# Fitting a minibinder to a DNA packaging protein

An arginine, flanked by tyrosines and a methionine, stands out on the mostly helical site of our target, a DNA packaging protein. It offers both a charged tip for pairing and an aliphatic stem for packing.

Target sequence: MAVSVDDVKKVLYLDGTDDDVLLQAYIDAAEQYVKGAIGDGDAFYVQSNVLPLFDMAVKSLAATYYQYRLSMSDIQTYEIDLTVNSIIGQLRGRYDVWEASQNETTNQPSEPHN

Starting minibinder: SAEDLPLTPEQREDARNIYLFDRAIAEMAGDPDLARRVFDLLVRRFARKYGVDEEDMADFFRSL

Co-folded model of the target and the binder:
């Protein structure tokens, strides 16, 4: 259930395909940014209680990149979305707990009923 | 050369700022094919916007 260019276009109220290449780059960069801030364990992000928040953060950040770019020839600054930062902070805490459980699972060969 | 490009200082700064932003984003994305397509899109778009030759615009971006 990856964020698509169409998902971002709906948030931005865009029609047409003129910026699809840029929007794909913004989505991919937003994914790298969010994972870089939280953790790079891919199995974390497929969990049903993580994925929707991750996708919301990626979509919002990609849309922010697009809006920021539109204003670059003006004296206008866009702030980083406080909601995106809040999601990152929450998922960092969850990631640390999840990562510890992965290490515990890896280091428990004597527990046959895992 | 990039310095011979017939752009005003404001036009140079506009193109430079947007190119550097999109280049940084494309580098973060980590997909070389996508980065190449972003470069080509920006060259076409700014060459059209300012009425300059695409190869001259590309040379300007490459100089940054």
């Amino acid at each position: 259930m990856a964020v698509s260019v169409d998902d971002v276009k709906k948030v931005l109220y865009l029609d047409g395909t003129d910026d699809d290449v840029l929007l794909q780059a913004y989505i991919d960069a937003a994914e790298q940014y969010v994972k870089g801030a939280i953790g790079d364990g891919d199995a974390f992000y497929v969990q049903s209680n993580v994925l929707p928040l991750f996708d919301m953060a990626v979509k919002s950040l990609a849309a922010t990149y697009y809006q920021y770019r539109l204003s670059m020839s003006d004296i206008q600054t866009y702030e980083i979305d406080l909601t995106v930062n809040s999601i990152i902070g929450q998922l960092r805490g969850r990631y640390d707990v999840w990562e510890a459980s992965q290490n515990e699972t890896t280091n428990q060969p004597s527990e046959p009923h895992n | 050369s990039a310095e011979d490009l017939p752009l005003t200082p404001e036009q140079r700064e506009d193109a430079r700022n947007i190119y550097l932003f999109d280049r940084a984003i494309a580098e973060m994305a980590g997909d070389p094919d996508l980065a190449r397509r972003v470069f080509d899109l920006l060259v076409r778009r700014f060459a059209r916007k300012y009425g300059v030759d695409e190869e001259d615009m590309a040379d300007f971006f490459r100089s940054l």

All structures and binding effects here come from computation, with nothing measured. The binder's first helix runs past that arginine, target Arg69, while its second covers target Val21 and Leu22. Each variant is compared with the parent sequence, the best design so far, and its mutations carry forward only if it improves on that parent.

## The arginine and its tyrosine neighbors

We begin with F21T/M28L/L34D/R45H. Binder Phe21 lies against target Tyr26, Tyr65, Tyr68, Arg69 and Met72, binder Met28 and Leu34 cover target alanines, and binder Arg45 pairs with target Asp19. Against the target, this variant is predicted to perform far worse than the parent sequence. No reliable pose emerges, plausibly because aromatic packing and a salt bridge go together.

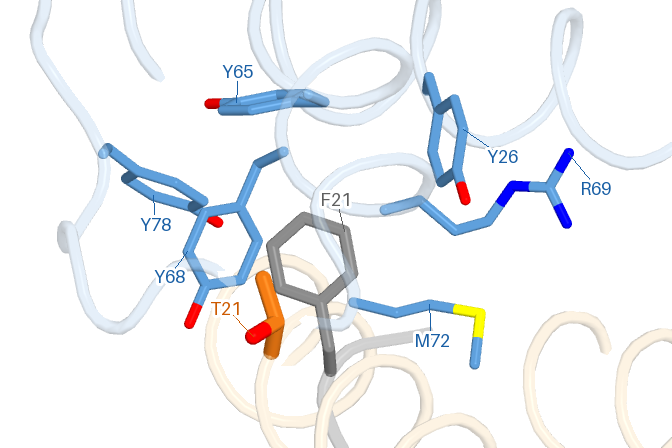
F21T, with the old side chain gray, the new one orange, and target residues including Tyr65 and Arg69 blue. The close-ups each come from a single predicted structure, whose polar contacts are dashed; only those that persist from model to model count as bonds in the text.

N17L/F21E/L41S/R45I replaces the same ring and arginine, plus binder Asn17, which grazes target Met72, and binder Leu41, which rests on target Leu22. With these mutations, computed binding comes out far weaker. The binder's placement is uncertain; turning two hydrophobic contacts polar probably contributes.

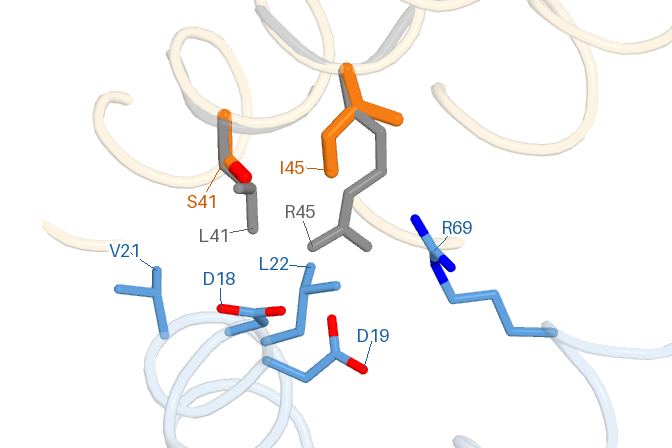
R45I and L41S, overlaid on the parent's pose near target Asp19 and Leu22.

F21W/I25P/A29L/L34M alters binder Phe21 and Leu34, along with Ile25, which touches target Tyr26 and Tyr65, and binder Ala29, which faces target Asp28 and Ala29. The model says this greatly weakens the interface. It finds no dependable pose. Proline may disrupt the first helix, so we cannot judge tryptophan separately.

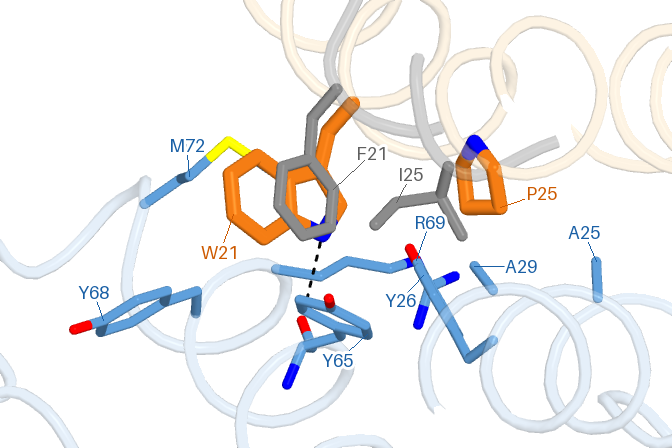
F21W and I25P beside target Tyr26, Tyr65 and Arg69.

D22N/R45L removes two charges. Binder Asp22 forms a salt bridge with target Arg69 and a hydrogen bond with target Tyr26, while binder Arg45 engages target Asp19 and the Asp18 backbone. As far as predicted binding goes, the pair is highly detrimental. No convincing complex forms, perhaps because both salt bridges are gone.

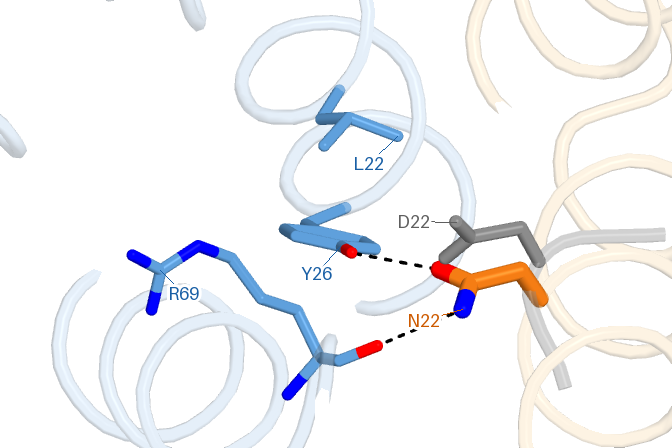
D22N among target Leu22, Tyr26 and Arg69.

D14Y/F21Y changes binder Asp14, which only brushes target Ser73, and Phe21, amid the target's tyrosines. Under these mutations, predicted affinity moves upward, giving a new parent sequence. Binder Tyr21 keeps most of the ring's packing and hydrogen-bonds to the backbone of target Tyr65, while binder Tyr14 finds no steady partner. The new bond is the likelier explanation, though neither mutation is tested alone.

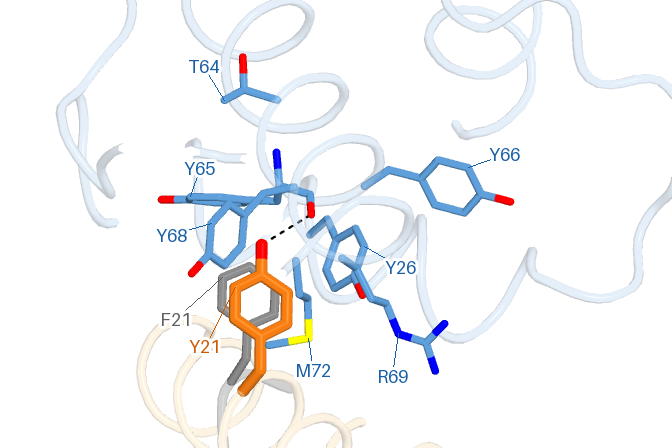
F21Y surrounded by target Tyr26, Tyr65, Tyr68, Arg69 and Met72.

Y21G/M28Q/A29V/R45M removes that ring and its bond, changes binder Met28 and Ala29 over target Ala29, and replaces the arginine paired with target Asp19. The variant is predicted to perform far worse than its parent. Its pose is unresolved, and glycine likely both empties the ring's site and loosens the helix.

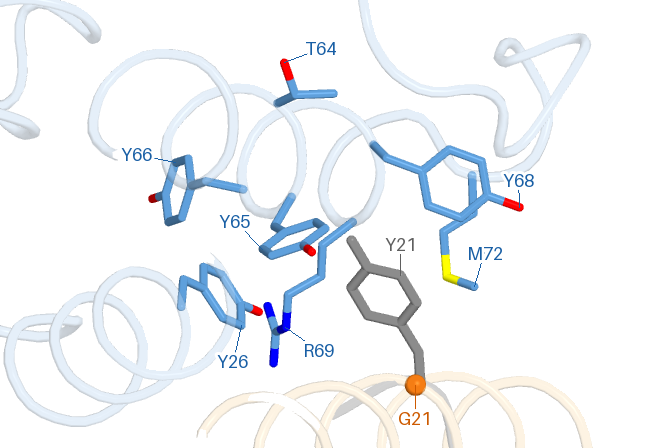
Y21G, overlaid on the parent's pose near target Tyr65, Tyr68 and Arg69.

## Along the target helix from Val21 to Tyr33

I25L reshapes the binder side chain lying against target Tyr26 and Tyr65. With I25L, modelled binding comes out stronger, and the mutation joins the parent sequence. Leucine keeps both tyrosine contacts and also reaches target Ala29. Moving the branch away from the backbone probably improves the fit, and leucine generally suits helices better.

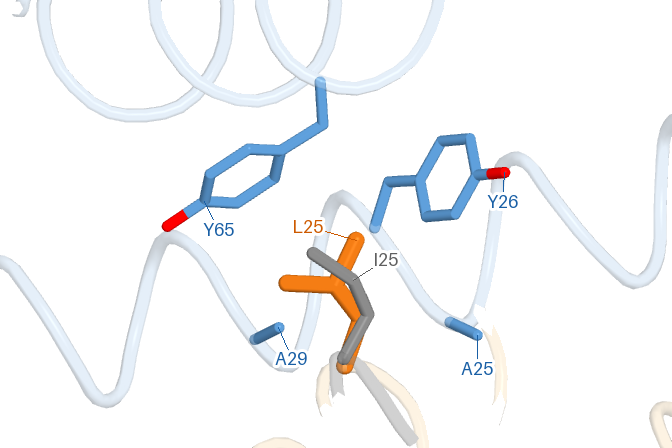
I25L beside target Tyr26, Ala29 and Tyr65.

D22Y/V38W/L41R/R45Y replaces both of the binder's salt-bridging residues, along with Val38 and Leu41, which cover target Leu22. The model says the interface is much weaker. It cannot place the binder reliably; lost charge pairs and crowding around target Leu22 are both plausible causes.

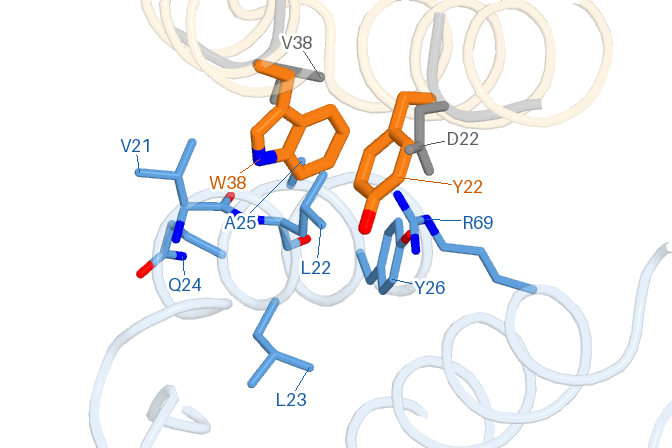
D22Y and V38W, overlaid on the parent's pose near target Leu22, Tyr26 and Arg69.

Next comes M28F/L34I/R37W/L42E. Binder Met28 touches target Ala29 and Tyr33, binder Leu34 meets target Gln24 and Ala25, binder Arg37 rests on target Val21, and binder Leu42 grazes target Arg69. For predicted binding, the set is strongly detrimental. Binder Phe28 adds target Gln32 and binder Glu42 pairs with target Arg69, but binder Trp37 hardly reaches the valine and Asp22 stops packing against the arginine. The new contacts apparently fail to repay what is disturbed.

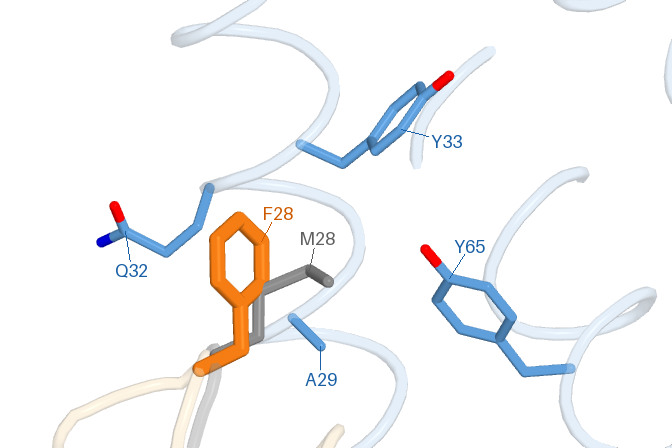
M28F near target Ala29, Gln32 and Tyr33.

D22N/L34A neutralizes the binder's partner for target Arg69 and shortens the leucine over target Gln24 and Ala25. Under these mutations, expected affinity moves sharply downward. Binder Asn22 still hydrogen-bonds to target Tyr26 but loses the salt bridge, and binder Ala34 makes no steady contact. Either loss could explain the drop.

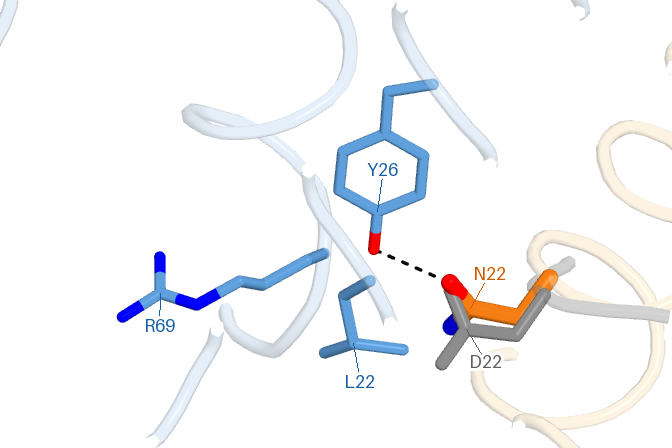
D22N with target Leu22, Tyr26 and Arg69.

N17Q/L25N/A29V/L41I changes binder Asn17 near target Met72, Leu25 on the target's tyrosines, Ala29 against target Asp28, and Leu41 on target Leu22. Against the target, its predicted performance is far worse than the parent's. No trustworthy pose results. Polar asparagine in a hydrophobic position is one reasonable suspect.

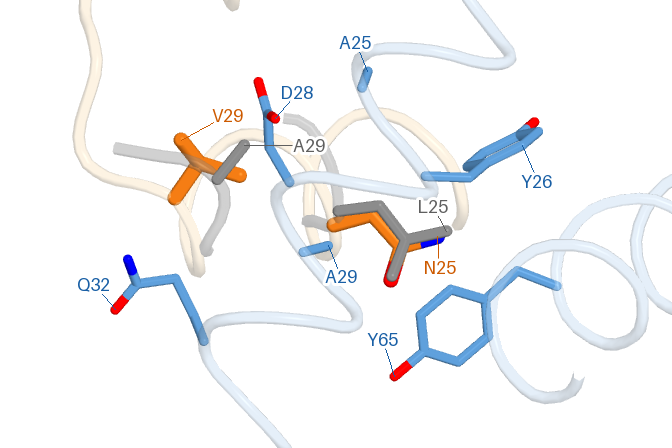
A29V and L25N facing target Tyr26, Asp28, Ala29 and Tyr65.

D22W/R37I exchanges the binder aspartate linking target Tyr26 and Arg69, and the binder arginine lying on target Val21. With this pair, computed binding comes out much weaker. The docking is uncertain, possibly because tryptophan brings bulk and no negative charge to a polar junction.

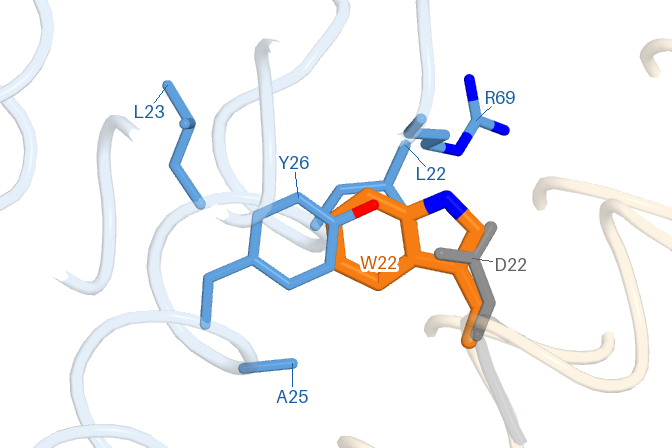
D22W, overlaid on the parent's pose near target Tyr26 and Arg69.

M28I/A29H alters neighboring binder residues that both touch target Ala29, with the methionine also reaching target Tyr33. The model says these mutations severely weaken the interface. It settles on no clear pose. Histidine may be too large where the helices approach closely, although branched isoleucine could also contribute.

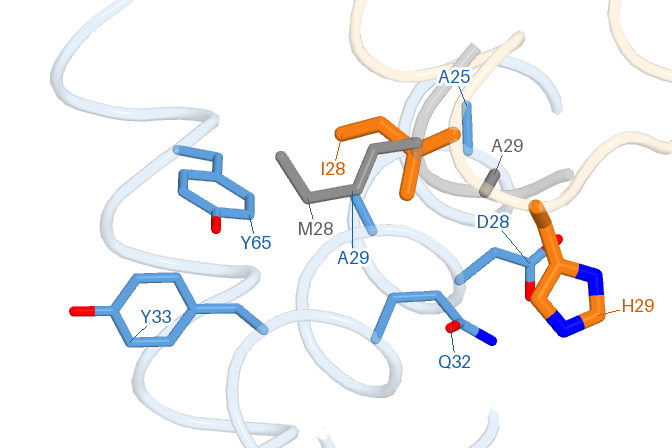
A29H and M28I opposite target Asp28, Ala29 and Tyr33.

Q11E/E13A/M28L/F60W changes that same methionine and three binder residues without steady target contacts. As far as predicted binding goes, the set is beneficial, and all four mutations carry forward. Binder Leu28 keeps target Ala29 and trades target Tyr33 for Gln32, while the other three stay off the interface. The contacts do not clearly explain the gain.

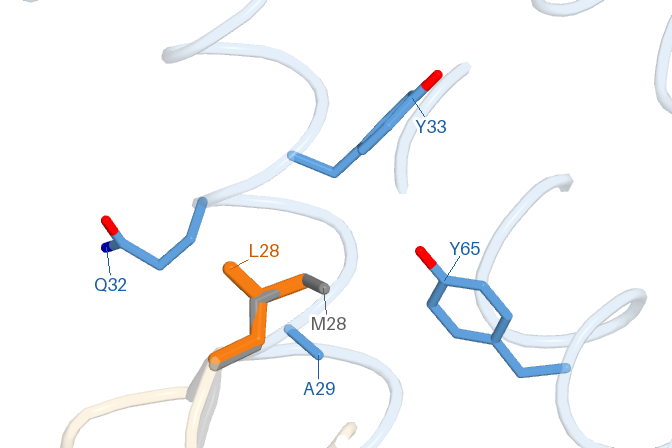
M28L beside target Ala29, Gln32 and Tyr33.

## The face of the binder's first helix

Y14L/Y21T/L28G/A29L replaces binder Tyr14, which in this parent rests on target Met72 and Ser73, the backbone-bonded binder Tyr21, and both residues over target Ala29. Under these mutations, predicted affinity falls steeply. No reliable pose remains, probably because so much packing surface is stripped from one helix.

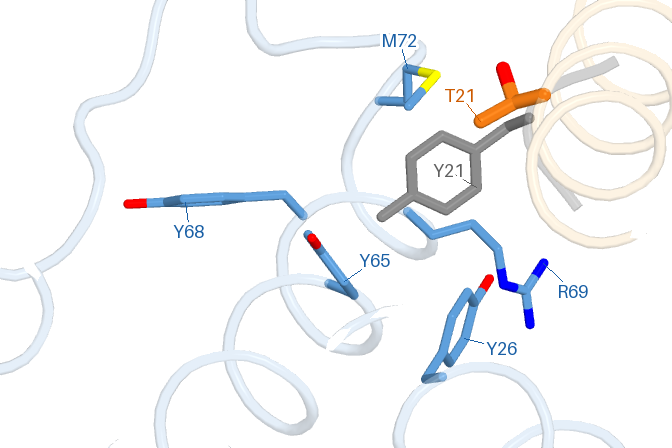
Y21T among target Tyr65, Tyr68, Arg69 and Met72.

Y21R changes only the binder tyrosine that bonds to the backbone of target Tyr65 and lies against target Tyr68, Arg69 and Met72. The variant is predicted to perform far worse than the parent sequence. Arginine keeps the hydrogen bond but loses the packing, so the bond alone appears insufficient. A positive charge near target Arg69 may add a penalty.

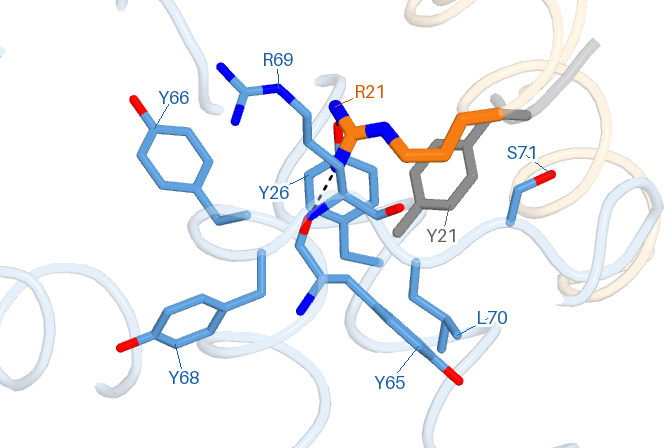
Y21R near target Tyr65, Tyr68 and Arg69.

I18V/A29T trims binder Ile18, which touches target Arg69 and Met72, and enlarges the binder alanine facing target Asp28 and Ala29. With these mutations, modelled binding comes out weaker. Binder Val18 loses the arginine contact, while binder Thr29 adds target Ala25. Lost packing or threonine's poorer fit in a helix could be responsible.

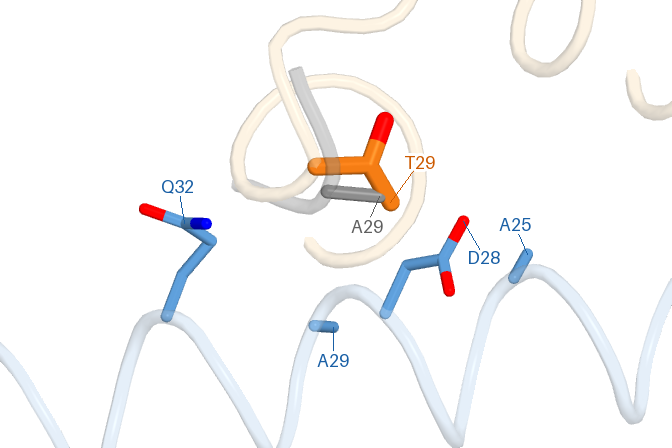
A29T opposite target Ala25, Asp28 and Ala29.

N17L/D22Y changes binder Asn17, at the fringe of target Met72, and binder Asp22, the partner of target Tyr26 and Arg69. The model says this pair greatly weakens the interface. The pose is undetermined. Since the asparagine makes so little contact, losing the aspartate is the likelier cause.

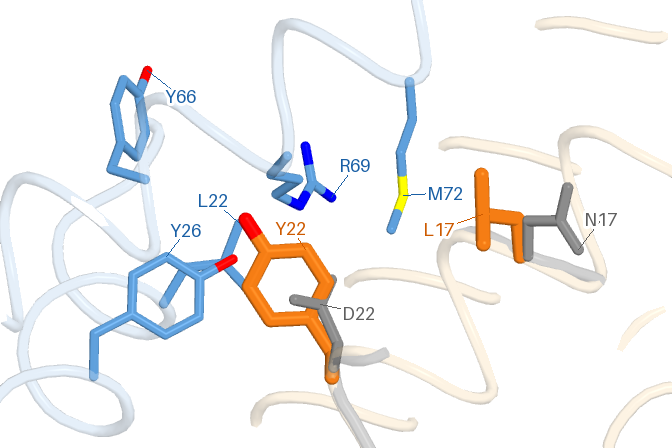
D22Y and N17L, overlaid on the parent's pose near target Tyr26, Arg69 and Met72.

## The interface as a whole

The best design carries Q11E/E13A/D14Y/F21Y/I25L/M28L/F60W. Its interface is modelled with confidence, and it is predicted to bind far better than the starting minibinder.

Final sequence: SAEDLPLTPEERAYARNIYLYDRALAELAGDPDLARRVFDLLVRRFARKYGVDEEDMADWFRSL

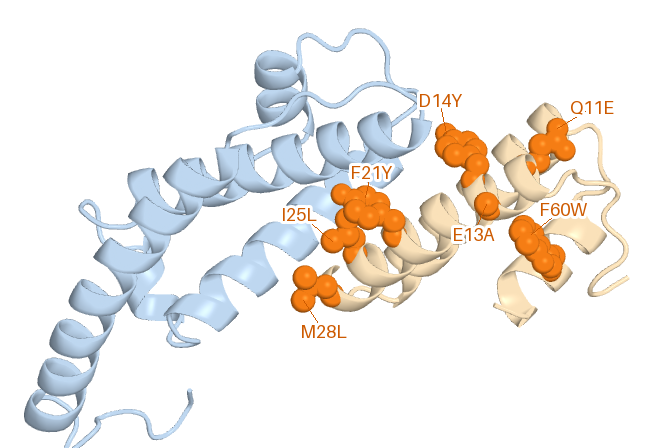
The final complex, with the target pale blue, the binder pale orange and side chains that differ from the start as orange spheres.

The predictions favor a binder that meets target Arg69 with both packing and charge. On the binder's first helix, that means an aromatic ring at 21, preferably tyrosine with its bond to the target backbone, aspartate at 22, and probably isoleucine at 18. Leucine is preferred to isoleucine at 25 and is accommodated at 28, while small alanine suits 29. On the second helix, the best design retains hydrophobic Leu34, Val38 and Leu41, with Arg37 on target Val21 and Arg45 paired with target Asp19.

The predictions argue against removing the binder's ring at 21, neutralizing 22, enlarging 29, or putting polar residues, glycine or proline into its hydrophobic face. Only I25L and Y21R are tested singly, so the other preferences are inferences from combined mutations.